Mutating a nanobody against an antitoxin domain protein

The target was the antitoxin Xre/MbcA/ParS-like toxin-binding domain-containing protein from Rhodobacterales.

Target sequence: MDYRRCFAKRWRDFVCGNFRSPAHVAYVFDVDPKTAQNWWEGTNAPQGWVIARAISNEEIGPALIRHLGGQA

Starting nanobody, numbered sequentially along the chain: EVQLVESGGRLVRTGGSLRLSCAASGFTFNNYIVGWFRQAPGKEREVVAAILLSDGSTTHASFVKGRFTISRDNAKNTVYLQMNSLKPEDTAVYYCAAFELSSGSSGVLRHYWGQGTQVTVSS

All structures and binding outcomes described here were predicted by computation, not measured.

The first mutant combined F99A, S103F and S106Y in the nanobody's CDR3 loop, and it ranked far worse than the start. F99 had rested against target L68 and G69, while the two serines had only grazed the target. The mutant could not be placed reliably. Losing the F99 ring was a plausible cause, though the two new bulky residues could also have interfered.

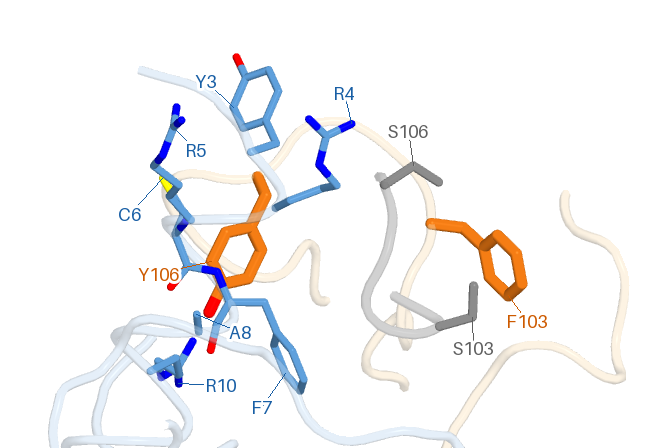
S106Y and S103F are overlaid on the earlier pose near target R4 and F7, with old side chains gray, new ones orange and target residues blue. Throughout, dashed lines are the polar contacts of just the one model drawn; a bond that most other predictions lack is treated as absent in the text.

S57E in CDR2, with L101I and V108I in CDR3, ranked worse. The nanobody shifted: E57 met target S56, I101 kept the contact with target I51, and residue 108 moved from target Y3 to F7 and L68. These contacts did not explain the decline.

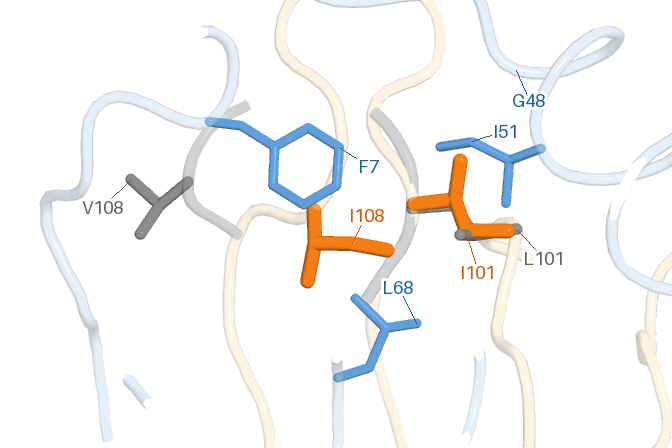
V108I and L101I are shown near target F7, I51 and L68, with the old binder overlaid on the new pose.

Together, L52T and T59D in CDR2 and S106D in CDR3 were predicted to be very harmful. L52 had touched target A52, and T59 had lain against target I55, G61 and P62. No dependable arrangement emerged, perhaps because this largely nonpolar helical surface suited neither a shorter polar residue nor a charge.

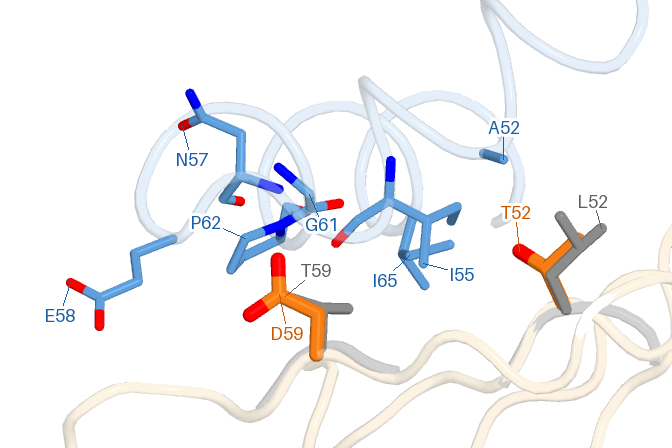
T59D and L52T are overlaid on the earlier pose beside target A52, I55, G61 and P62.

The mutant carrying S57Y, F99Y and L101D ranked far worse, and its position on the target was uncertain. L101 had made a hydrophobic contact with target I51. Burying aspartate there would mean stripping water from a charge, a possible cost that could not be separated from the effects of the two tyrosines.

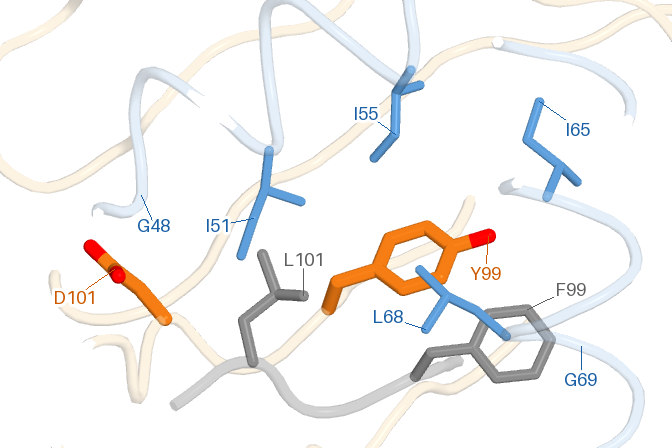
F99Y and L101D are shown with target I51, L68 and G69.

D55H, alone in CDR2, ranked better and became the running best. Aspartate had only brushed target A52, whereas histidine settled against target G48 and A52. The nanobody's L52, S57 and L109 also gained contacts with target I51, A52 and C6, respectively. Glycine and alanine leave room on a helix face, and a mostly neutral ring probably covered that spot better than a carboxylate.

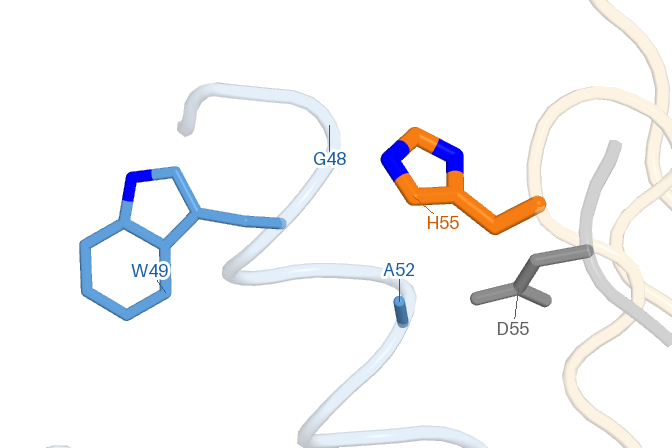
D55H is shown beside target G48, W49 and A52.

Adding L52Y and S57Q in CDR2 and H111L in CDR3 was predicted to be very harmful, and left no trustworthy model of the complex. L52 had fitted against target I51, A52 and I55, S57 had shared the latter two, and H111 had skimmed target R10 and L68. Tyrosine may have been too large for the leucine's space.

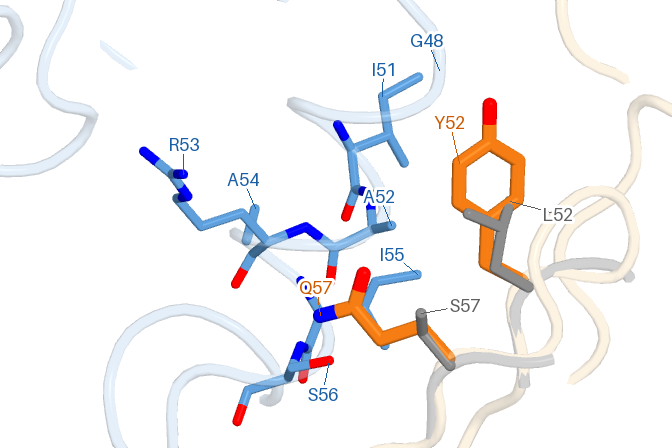
L52Y and S57Q are overlaid on the earlier pose near target I51, A52 and I55.

The CDR3 mutations S102P, V108Y and R110Y ranked better as a set and joined H55 in the running best. P102 reached target F7, where serine had made no lasting contact. Y108 spread across target R4, R5 and C6, where valine had only grazed R5. Y110 lightly touched target Y3, while L109 lost target C6. Proline may have stiffened the loop and the Y108 ring supplied a broader surface, but neither was tested alone.

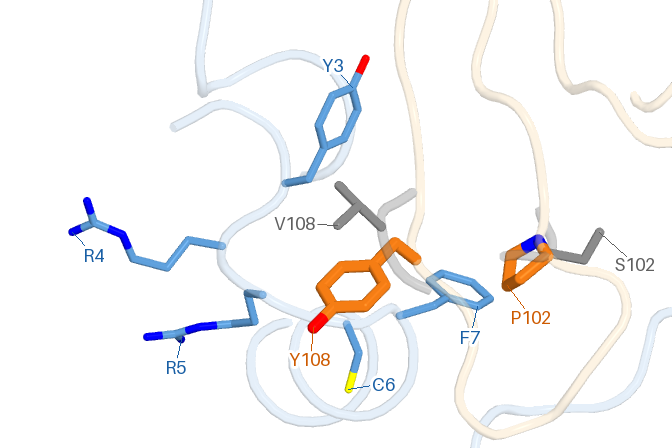
V108Y and S102P are shown near target R4, R5, C6 and F7, with the old binder overlaid on the new pose.

H55S, with S105P and Y108V in CDR3, was predicted to be harmful. S55 kept only a faint contact with target A52, V108 held only target R4, and P105 lost serine's light contacts with target A8 and A45. Removing two rings probably cost more than was gained from a new salt bridge between nanobody K65 and target E58.

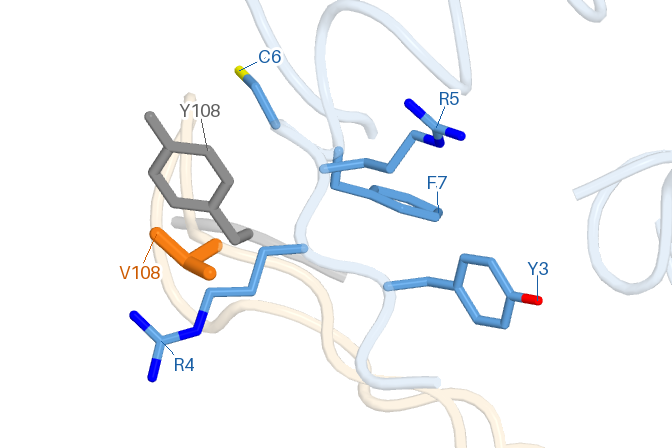
Y108V is shown with target R4, R5 and C6.

With H55F, F99G and Y110R, the nanobody ranked far worse. F55 covered target G48, W49 and A52, and R110 gave up only a marginal contact. G99, however, no longer engaged target L68 or G69, and framework residues F37 and W113 lost target G69 too. The gap left at position 99 seemed the likeliest cause.

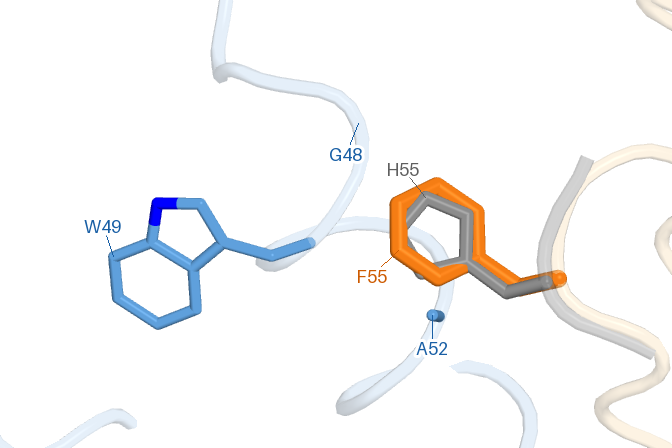
H55F is shown against target G48, W49 and A52.

The single CDR1 mutation I33W was predicted to be very harmful. Isoleucine had contacted target I55, and tryptophan reached target I65 and L68 as well. Yet nanobody L52, H55 and S57 lost their respective contacts with target I51, G48 and A52, although S57 gained a hydrogen bond to target S56. The large ring apparently made its own contacts at the expense of CDR2's fit.

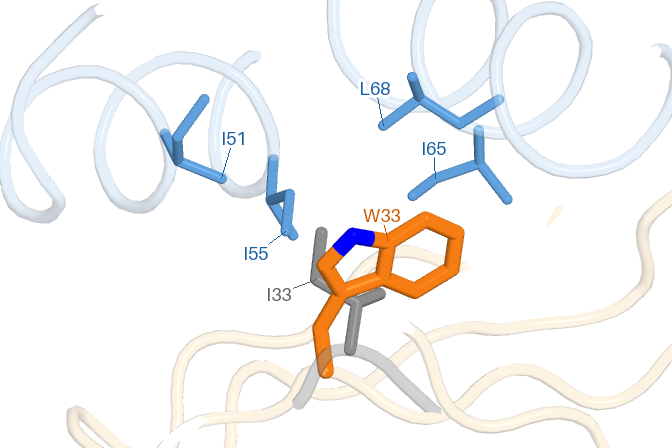
I33W is shown among target I51, I55, I65 and L68.

F99Y, P102A and G107L, all in CDR3, ranked far worse. Y99 kept target L68 but lost target G69, as did framework F37 and W113. Target F7 lost its contacts with nanobody residues 102 and 109, along with its backbone-to-backbone hydrogen bond to residue 107. Glycine and proline have unusual backbone preferences, so replacing both may have reshaped the loop.

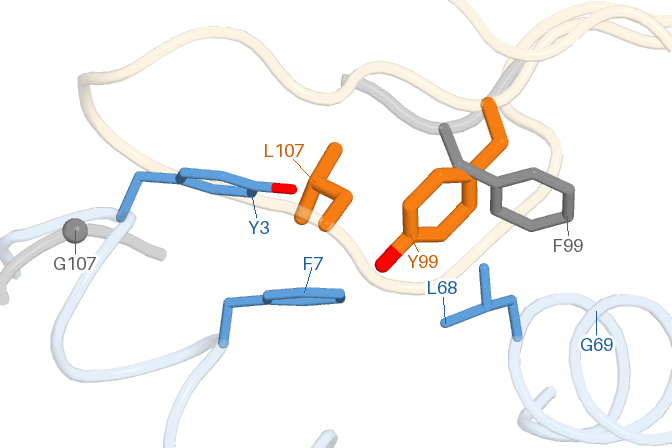
F99Y and G107L are shown with target F7, L68 and G69.

The combination of F99I, P102W and Y110V was predicted to be very harmful. I99 scarcely reached target L68 and G69, and framework W113 lost target G69. W102 still met target F7, while V110 lost a light contact with target Y3. New hydrogen bonds from S57 to target A52 and S56 did not compensate. Hydrophobicity without a ring may have been insufficient at position 99, though the proline was lost too.

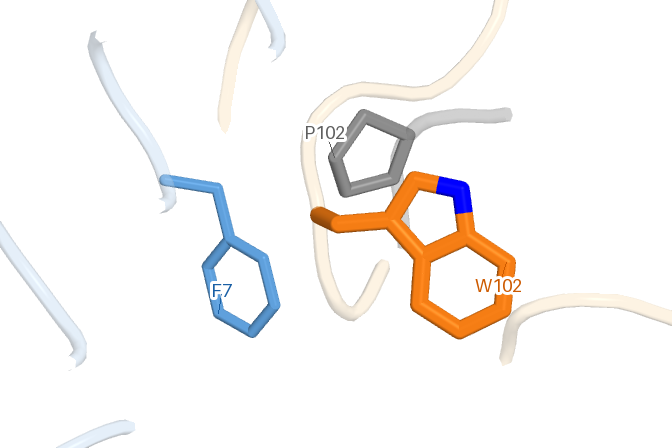
P102W is shown next to target F7.

A50I, L52T and S57M in CDR2 ranked far worse, with no reliable placement on the target. A50 had sat against target I65, with L52 and S57 gathered around target A52 and I55. Enlarging two residues while shortening the leucine may have spoiled a close fit.

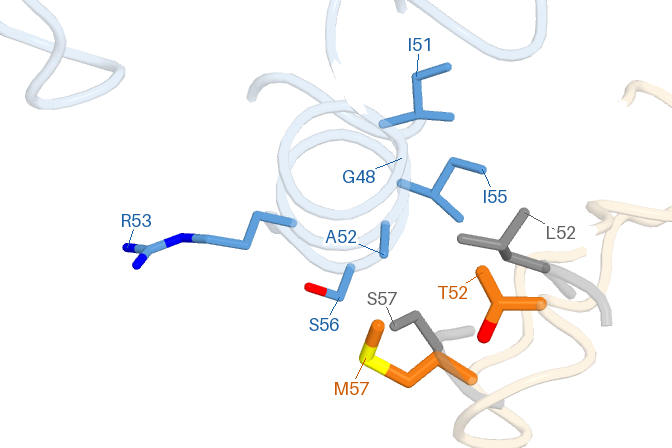
L52T and S57M are overlaid on the earlier pose beside target I51, A52 and I55.

On its own, S57E ranked worse. Glutamate kept serine's contacts with target A52 and I55, but L52 lost target I55, while I33 gained target I65. A negative charge beside this nonpolar patch was probably unfavorable, consistent with the earlier mutant containing S57E.

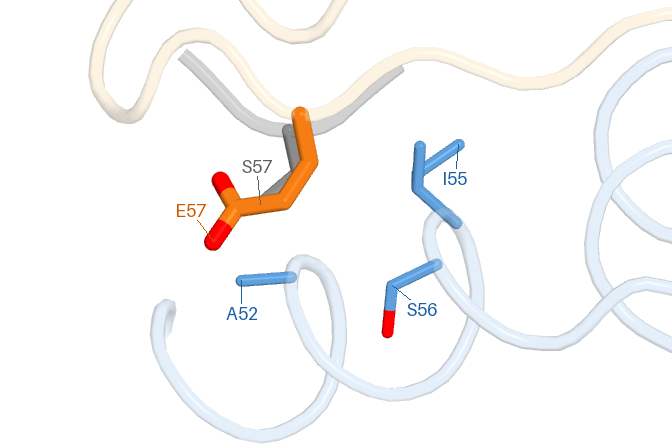
S57E is shown near target A52, I55 and S56.

N31D in CDR1, together with S57Q and H111L, was predicted to be helpful, and all three entered the running best. Residue 31 still made no lasting contact, Q57 kept target A52 but not I55, and L111 reached target A72, where histidine had no stable partner. I33 and F99 gained target I65 and L109 gained target L68, although W113 lost target G69. Better hydrophobic coverage of the target's C-terminal region was a plausible reason. S57Q and H111L had earlier accompanied L52Y, so this result cast further suspicion on that tyrosine.

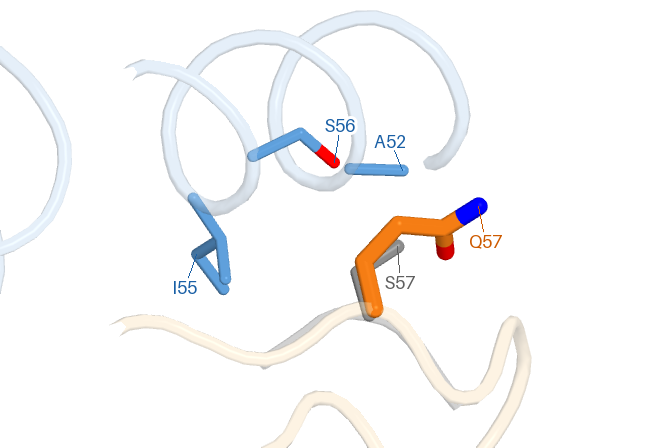
S57Q is shown beside target A52, I55 and S56.

L52V alone ranked far worse. Leucine had spanned target I51, A52 and I55, but valine reached only I55, and nanobody H55 lost target G48. Valine is also hydrophobic but is shorter and branches nearer the backbone, so leucine's reach and shape appeared to matter.

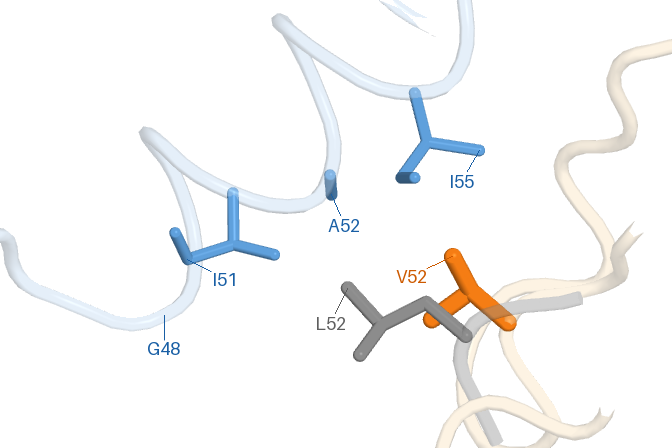
L52V is shown with target G48, I51, A52 and I55.

A mutant with F99Y, S105W and L109V was predicted to be harmful. Y99 kept phenylalanine's contacts and added hydrogen bonds to the backbone of target I65 and G69. W105, like serine, only skimmed target A8 and A45. V109 retained target F7 but lost target L68, and L101 lost target F7. The thinner hydrophobic contact may have outweighed the new hydrogen bonds.

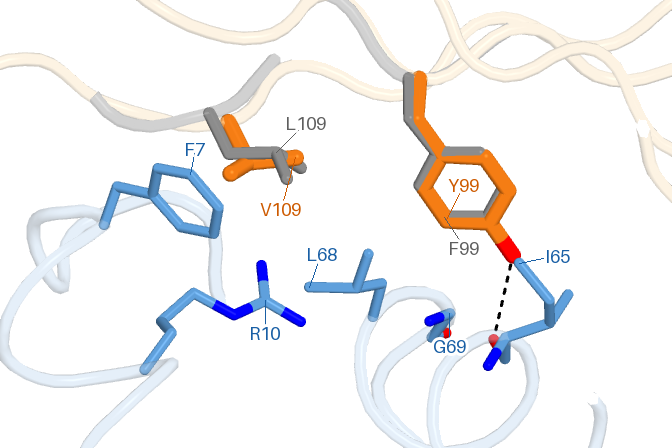
F99Y and L109V are shown near target F7, I65, L68 and G69.

Q57V, F99W and Y108F were together predicted to be harmless, ranking about level with the running best, and were not carried forward. V57 added target I55. W99 kept target I65 and L68, trading the contact with target G69 for a hydrogen bond to the L68 backbone. F108 held target R5 and C6 but not R4, while I33 lost target I65 and L109 lost target L68. Keeping both positions aromatic may have preserved the fit, or gains and losses may have cancelled.

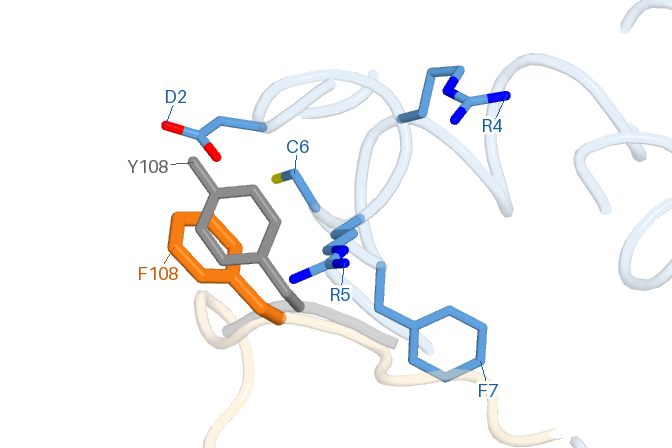
Y108F is shown beside target R4, R5 and C6.

The overall best design carried N31D, D55H, S57Q, S102P, V108Y, R110Y and H111L. It ranked far better than the start, and its interface was predicted with confidence.

Final sequence: EVQLVESGGRLVRTGGSLRLSCAASGFTFNDYIVGWFRQAPGKEREVVAAILLSHGQTTHASFVKGRFTISRDNAKNTVYLQMNSLKPEDTAVYYCAAFELPSGSSGYLYLYWGQGTQVTVSS

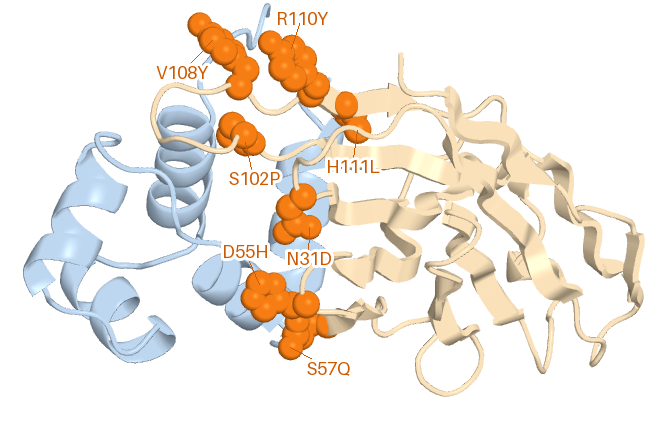
The whole final complex is shown with the target pale blue, the nanobody pale orange and the side chains that differ from the start as orange spheres.

The predictions favored a closely fitted, mostly nonpolar surface over the target's helices. On target G48, I51, A52 and I55, that meant leucine at nanobody position 52, histidine rather than aspartate at 55, and modest uncharged residues such as Q57 and T59, the latter hydrogen bonding to the backbone of target I55. On target I65, L68 and G69, it meant an aromatic ring at 99, supported by nanobody I33, F37, V47 and A50. Phenylalanine served there and tryptophan appeared tolerable, while every mutant with tyrosine or a nonaromatic residue ranked lower, although position 99 was never changed alone.

Around target R4 to F7, the favored CDR3 combined L101, P102, the G107 backbone hydrogen bond, an aromatic residue at 108 and L109, with L111 reaching target A72. These preferences were inferred from grouped mutations. The clearest things to avoid for predicted binding came from single mutations: a shortened side chain at 52, a bulky ring at 33 and a negative charge at 55 or 57.